Client: The target is the ribonuclease P protein component from Ignavibacterium.

Target sequence: MKLFSLSKYERIKEKKNIQLLIQDGSSVFSSKNSLKAIYLIQDSNEPGVKIAVGISRKAGKAVWRNKLKRIIRDAYRLNKNPLVKSAQQKNKQVLILFTSYSYNEQNNKKLHFNEIAEEVKSLLNKIEKRILGKSKGNQQSIR

Starting minibinder sequence: MIENIKWLIYSPEEGGVVKRNGKGEKLSKEEADKIFEEIEKSDDFDFLEFEDDGKPLYVVLRKQ

Structure prediction before any mutation:
């Protein structure tokens, strides 16, 4: 089993799923507000997590943005397992779009993997709480 | 005309989906290319760039 790999089935490829995220997704911010995630949790016969990473062109030059995307994907891959297991146990498919929020090249020319990874981990923990809490009385008013 | 566009999801190879007022509207490649070119001339939009198997995908959002 490839615990830390990121397969093509874990990437959002369908424009329909990105459309759903933009229209219906919820937002959470990382602990230091450097990153943001938009996510959608749905009941599914194919439970699991799919991700995309999109960085604003105004956040920095292409080389910087591509490096940030790669770091975020790597941070996800190394930290995904608790969220994936929770999604599978609750029969949920989770779509996540990661983007920068306060993080840009002007303020952060050097990208620090460990710092970014902690911010990604904070986003994953917040989304996992929504999977676990959502199946309890917390969602009674949304019906 | 781009004044009413709230967002565009654009693939240079496949076309796109645009939101104006109601549901997203599917665009042919030719329609999407034209709209994307008009949006690029404007300062009113943010462009989120994605990479999916080496194919570019853009999510274009009107600035707040």
């Amino acid at each position: 089993m490839k615990l830390f790999s990121l397969s093509k089935y874990e990437r959002i490829k369908e424009k329909k799923n990105i459309q759903l995220l933009i229209q219906d997704g919820s937002s959470v911010f990382s602990s230091k507000n450097s990153l943001k995630a938009i996510y959608l949790i749905q009941d599914s016969n194919e439970p699991g997590v799919k991700i995309a990473v999109g960085i604003s062109r105004k956040a920095g030059k292409a080389v910087w943005r591509n490096k940030l995307k790669r770091i975020i994907r790597d941070a996800y891959r190394l930290n995904k397992n608790p969220l994936v297991k929770s999604a599978q146990q609750k029969n949920k498919q989770v779509l996540i779009l990661f983007t920068s929020y306060s993080y840009n090249e002007q303020n952060n020319k050097k990208l620090h993997f460990n710092e970014i990874a902690e911010e990604v981990k904070s986003l994953l923990n917040k989304i996992e709480k929504r999977i676990l809490g959502k199946s309890k009385g917390n969602q009674q008013s949304i019906r | 005309m781009i004044e009413n566009i709230k967002w565009l999801i654009y693939s240079p190879e496949e076309g796109g989906v645009v939101k104006r007022n109601g549901k997203g509207e599917k665009l042919s490649k030719e329609e999407a290319d034209k709209i994307f070119e008009e949006i690029e001339k404007s300062d009113d939009f943010d462009f989120l760039e994605f990479e999916d198997d080496g194919k570019p995908l853009y999510v274009v959002l009107r600035k707040q």

Consultant: Every structure and change in binding described here is predicted, not measured.

Client: The first trial swaps the binder's glutamate 51 to tyrosine and leucine 61 to lysine. What happens?

Consultant: The pair makes a poorer predicted binder, so the start remains the incumbent, our best design so far. Glu51, on strand 4, only grazes target Arg73, while Leu61, on strand 5, rests against target Ile22. A charge beside that hydrophobic residue may be costly, but the variant cannot be placed reliably on the target, and neither swap is tested alone.

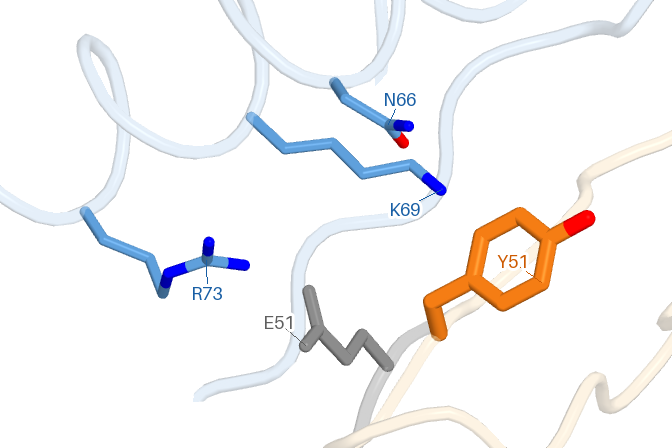
Glutamate 51 to tyrosine, with the old side chain gray, the new one orange, and target Asn66, Lys69 and Arg73 blue. In every panel, a dashed line is a polar contact in that particular model; the discussion ignores those that don't recur across predictions.

Client: What about phenylalanine 36 to tryptophan, in the binder's helix?

Consultant: It ranks about level with the incumbent and is not kept. Either ring only brushes target Arg57, so the larger one adds no evident contact.

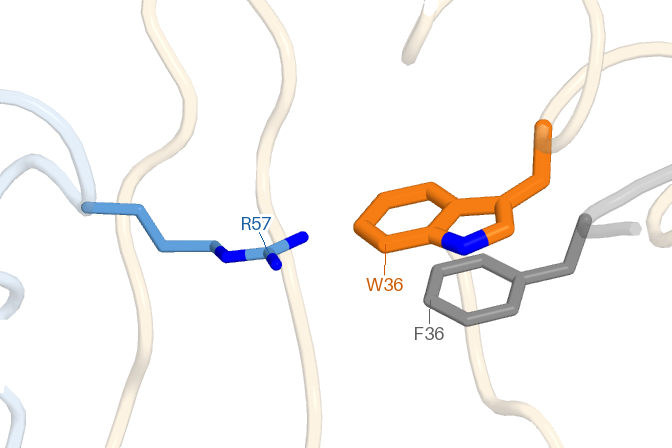
Phenylalanine 36 to tryptophan, with target Arg57.

Client: And glutamate 40 to lysine, in the same helix?

Consultant: Predicted binding is essentially unchanged, and the incumbent stays. Glu40 forms a salt bridge with target Arg57, whereas lysine hardly reaches it. Since even a charge reversal is tolerated, that bridge probably contributes little.

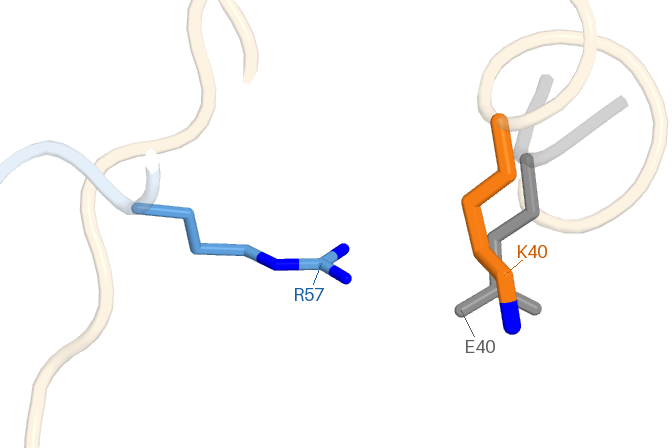
Glutamate 40 to lysine, with target Arg57.

Client: How does leucine 48 to serine fare, on strand 4?

Consultant: It ranks lower, so leucine stays. Leu48 lies against target Gly54, on the strand that the binder pairs with. A small polar serine may leave that surface uncovered, though the modelled complex is too uncertain to show its contacts.

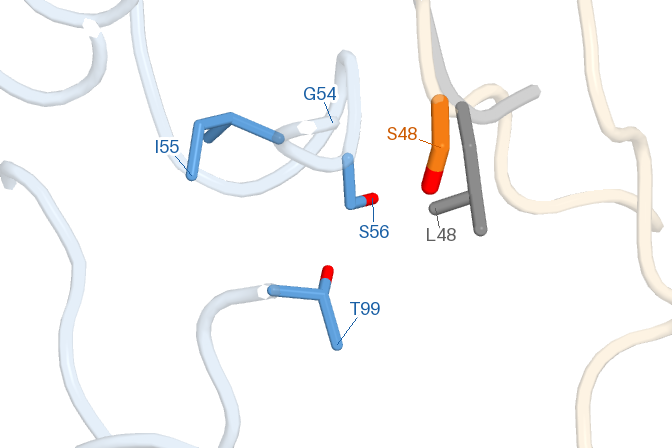
Leucine 48 to serine, with target Gly54, Ile55, Ser56 and Thr99.

Client: On strand 1, what does tryptophan 7 to tyrosine do?

Consultant: The design is about as likely to bind, by the model, and Trp7 is retained. Both rings cover Gln19, Ile22 and Gln23 on a target helix, and tyrosine adds hydrogen bonds to the glutamines. Elsewhere, binder Asp46 gains a hydrogen bond to target Ser56, and binder Asp53 a salt bridge with target Arg11. Such polar contacts may yield little because water competes for them.

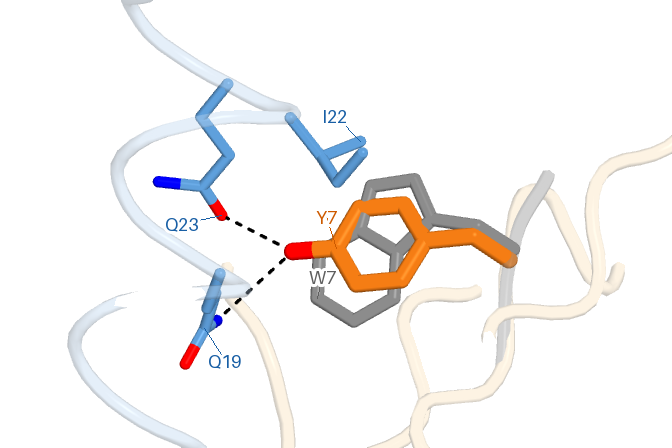
Tryptophan 7 to tyrosine, with target Gln19, Ile22 and Gln23.

Client: What comes of aspartate 52 to isoleucine, on strand 4?

Consultant: This is a far better predicted binder and becomes the incumbent. Aspartate leans on target Lys13 alone, while isoleucine also reaches target Glu14 and Ile18, although binder Ile9 loses its contact with Ile18. The likely reason is that a hydrophobic side chain suits Ile18 and the carbon stems of the charged residues around it.

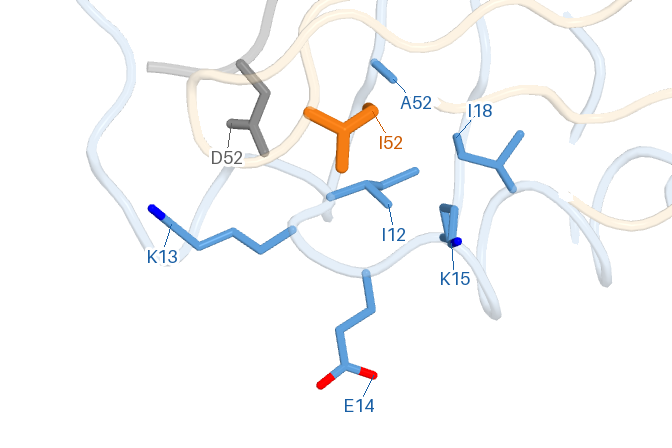
Aspartate 52 to isoleucine, with target Lys13, Glu14 and Ile18.

Client: With Ile52 in place, what about phenylalanine 47 to isoleucine on that strand?

Consultant: It ranks higher and is carried forward. Both residues lie against target Arg57 and share a backbone hydrogen bond with it, so the contacts do not explain the gain. Possibly isoleucine, which branches near the backbone, helps hold the strand extended.

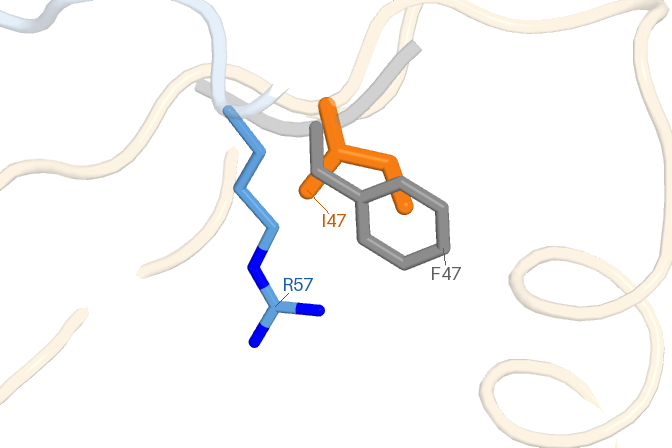
Phenylalanine 47 to isoleucine, with target Arg57.

Client: Suppose the swap is isoleucine 52 to phenylalanine?

Consultant: By the model, that design is less likely to bind, so Ile52 stays. The ring keeps the contacts with target Lys13, Glu14 and Ile18 and adds Ile12, while binder Tyr58 settles against target Arg57. Touching more need not mean fitting better, and the ring may be the wrong size or shape here.

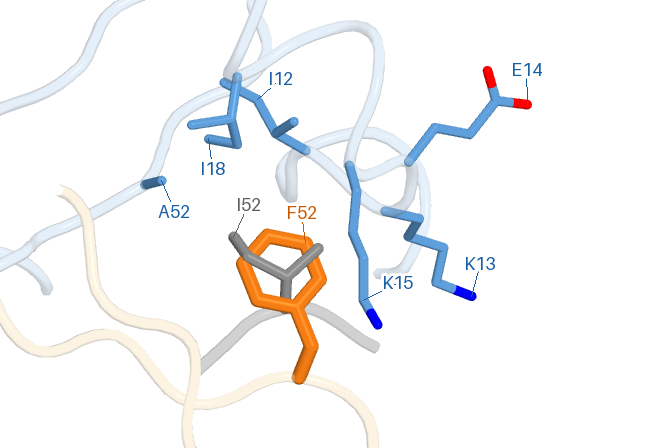
Isoleucine 52 to phenylalanine, with target Ile12, Lys13, Glu14 and Ile18.

Client: And isoleucine 52 to arginine?

Consultant: It ranks far lower and is dropped. Arginine still meets target Lys13, but gives up Glu14 and Ile18 and brings its positive charge near target Lys15. Binder Leu57 also loses target Ile18, while binder Asp53 gains a salt bridge with target Lys13. Repulsion and lost hydrophobic contact plausibly outweigh that bridge.

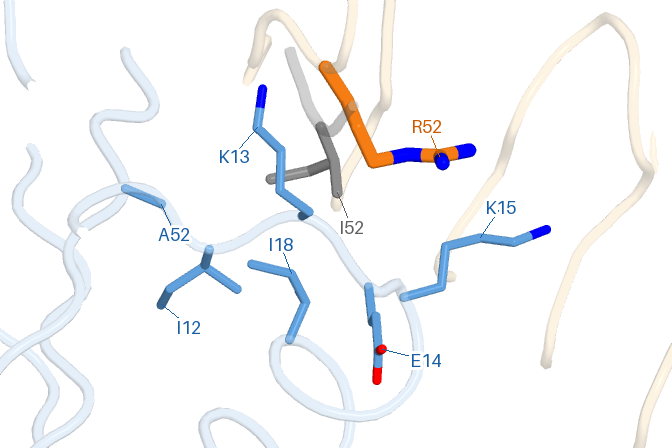
Isoleucine 52 to arginine, with target Lys13, Glu14, Lys15 and Ile18.

Client: How about tyrosine 58 to leucine, on strand 5?

Consultant: The ranking hardly moves, and the incumbent stands. Each side chain makes only glancing contact with target Arg57, which suggests a peripheral position.

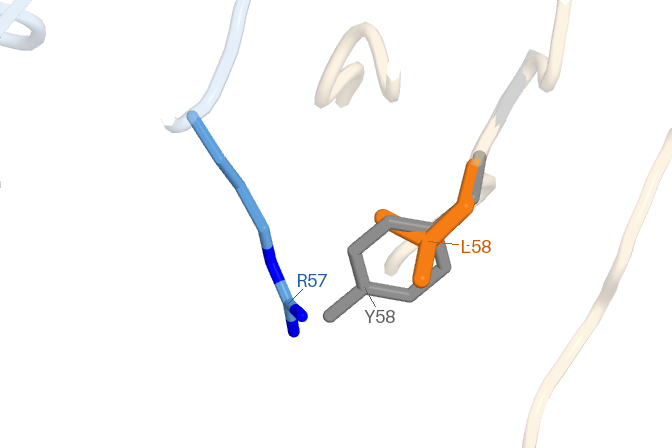
Tyrosine 58 to leucine, with target Arg57.

Client: This trial combines the binder's glutamate 14 to serine, on strand 2, with leucine 48 to isoleucine. What is the result?

Consultant: It is a comparable predicted binder, and neither swap is kept. Serine gives up the salt bridge to target Lys15. Ile48 spans target Gly54, Ile55 and Ser56, where the incumbent's leucine rests on Ser56. Binder Asp46 gains a hydrogen bond to that serine, binder Ile52 loses target Glu14, and binder Lys63 no longer sits near the like charge of target Lys58. These changes may cancel, or each may matter little.

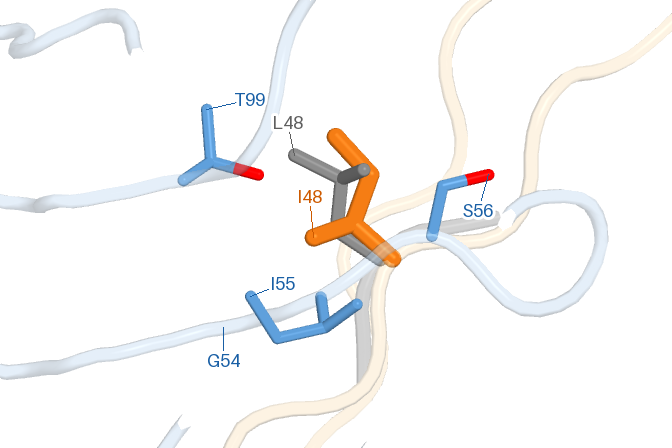
Leucine 48 to isoleucine, with target Gly54, Ile55, Ser56 and Thr99.

Client: What about phenylalanine 36 to alanine together with valine 59 to methionine?

Consultant: That gives a much poorer predicted binder, and both are discarded. Ala36 loses the faint contact with target Arg57. On strand 5, Met59 keeps valine's contact with target Ile22 and extends to target Leu97. Methionine might crowd the interface, or removing the ring might loosen the binder's own core, but this trial cannot separate the two.

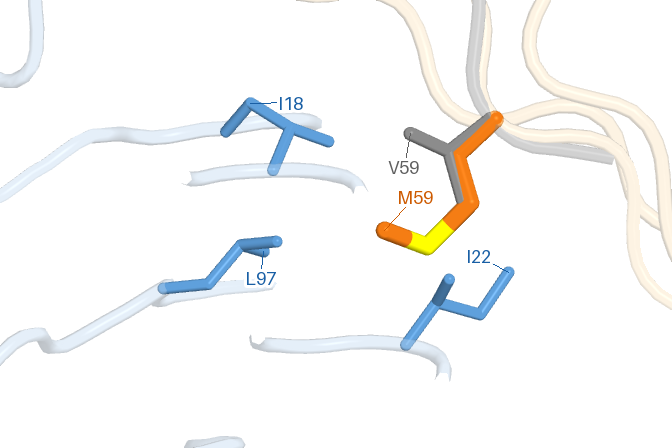
Valine 59 to methionine, with target Ile18, Ile22 and Leu97.

Client: And glutamate 49 to glutamine with isoleucine 52 to leucine, both on strand 4?

Consultant: The variant ranks lower, leaving the incumbent in place. Gln49 preserves the hydrogen bonds involving backbone at target Ile55 and Lys69, but trades salt bridges with target Arg65 and Lys69 for a hydrogen bond to Arg65. Leu52 holds target Ile18 while losing Lys13 and Glu14. Either the missing charge or the altered branching could be responsible.

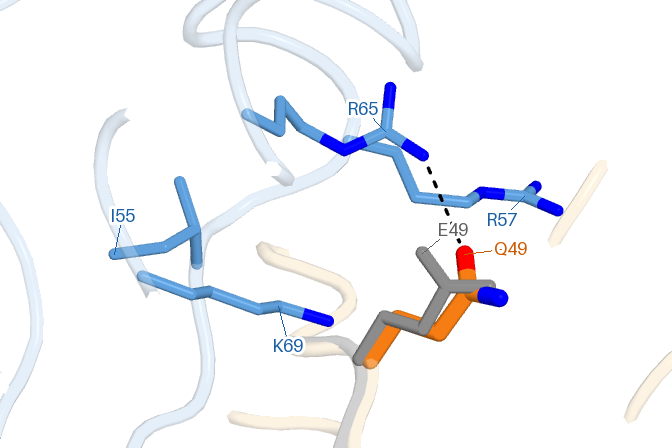
Glutamate 49 to glutamine, with target Ile55, Arg57, Arg65 and Lys69.

Client: What happens with glycine 24 to isoleucine, on strand 3, and aspartate 53 to alanine, in a loop?

Consultant: The model makes this design more likely to bind, and it becomes the incumbent. Ile24 sits against target Gln23, which glycine scarcely reaches, while Ala53 has less contact with target Lys13 than aspartate does. Added coverage of the target helix could help, as could a stiffer strand without glycine, but the gain belongs to the pair.

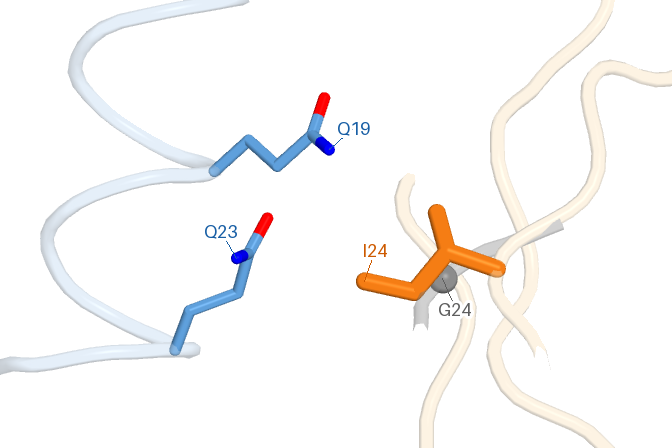
Glycine 24 to isoleucine, with target Gln19 and Gln23.

Client: From there, how does isoleucine 24 to leucine compare?

Consultant: The two rank about equally, so Ile24 stays. Leucine also lies against target Gln23, suggesting that the exact branching matters little here.

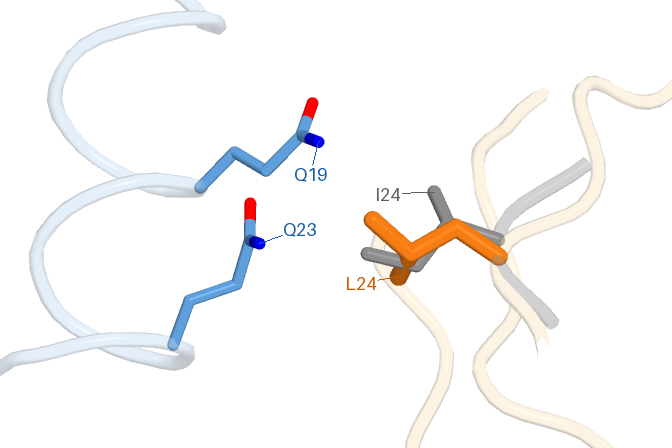
Isoleucine 24 to leucine, with target Gln19 and Gln23.

Client: And phenylalanine 45 to tyrosine, on strand 4?

Consultant: Predicted binding is much the same, and the swap is not adopted. Phe45 only skims target Lys58, and tyrosine has no consistent target contact, so its hydroxyl apparently finds no partner there.

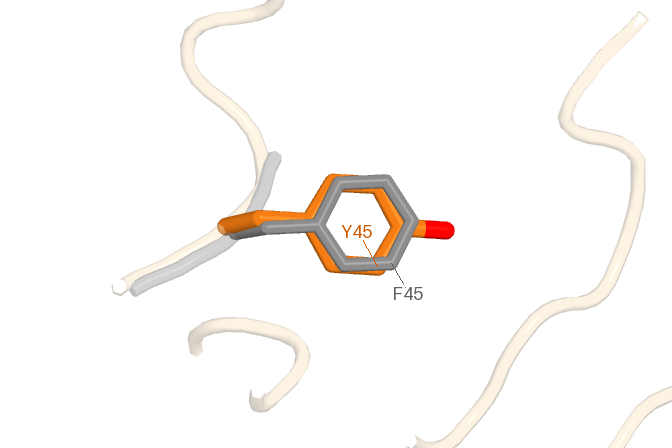
Phenylalanine 45 to tyrosine, with no target residue close enough to draw.

Client: What about isoleucine 47 to tryptophan with leucine 57 to glutamate?

Consultant: This design is far less likely to bind, by the model, and the incumbent holds. Trp47 keeps the backbone bond and packing with target Arg57. On binder strand 5, Glu57 retains leucine's contact with target Lys15 but loses Ile18. Binder Glu40 loses its bridge to target Arg57, and binder Phe50 loses target Val53. In return, binder Phe45 gains a backbone hydrogen bond with target Lys58, and binder Leu48 meets target Gly54. A charge beside hydrophobic Ile18 is a plausible cause, though the bulky tryptophan may contribute.

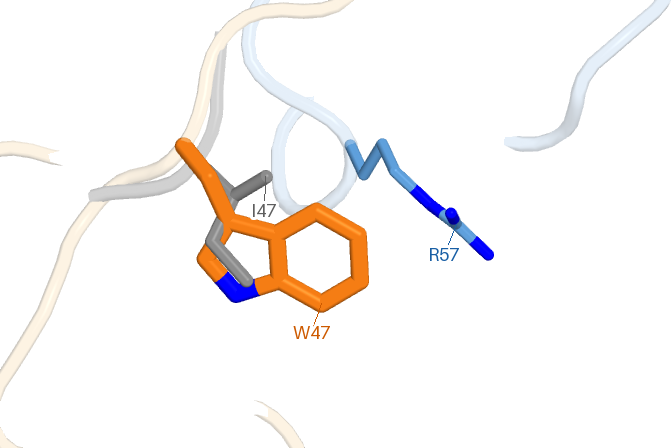
Isoleucine 47 to tryptophan, with target Arg57.

Client: Which design is best overall?

Consultant: The one carrying glycine 24 to isoleucine, phenylalanine 47 to isoleucine, aspartate 52 to isoleucine and aspartate 53 to alanine. It is a far better predicted binder than the start, with a confidently modelled interface.

Final sequence: MIENIKWLIYSPEEGGVVKRNGKIEKLSKEEADKIFEEIEKSDDFDILEFEIAGKPLYVVLRKQ

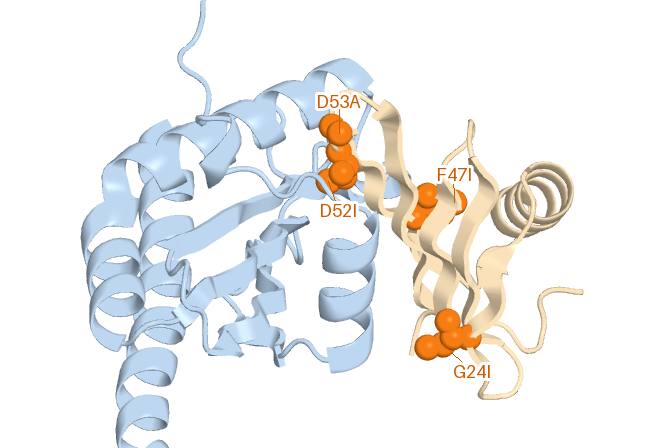
The final complex, with the target pale blue, the binder pale orange and side chains that differ from the start as orange spheres.

Client: So what does this target want from a binder?

Consultant: The predictions favor a paired strand with well-fitted hydrophobic side chains alongside. Binder positions 47 and 49 make backbone hydrogen bonds to target Arg57 and Ile55. Isoleucine is preferred over phenylalanine at 47, and leucine over serine at 48, where isoleucine also seems tolerated. The clearest preference is isoleucine at 52, against target Lys13, Glu14 and Ile18. Phenylalanine ranks lower there, and aspartate and arginine far lower.

Binder Trp7, Ile9, Ile24, Leu57, Val59 and Leu61 cover the target helix from Lys15 to Gln23. Tyrosine serves about equally at 7, as does leucine at 24. Binder Phe50 covers target Ala52 to Gly54 and Leu97, though no trial varies it.

Binder Glu49 pairs with target Arg65 and Lys69 and looks worth keeping, whereas the bridge from binder Glu40 appears dispensable. The predictions also caution against glutamate at binder position 57, lysine at 61, methionine at 59 and alanine at 36. Those cautions, like the case for Glu49, rest on paired swaps and are less certain than the preferences at 47 and 52.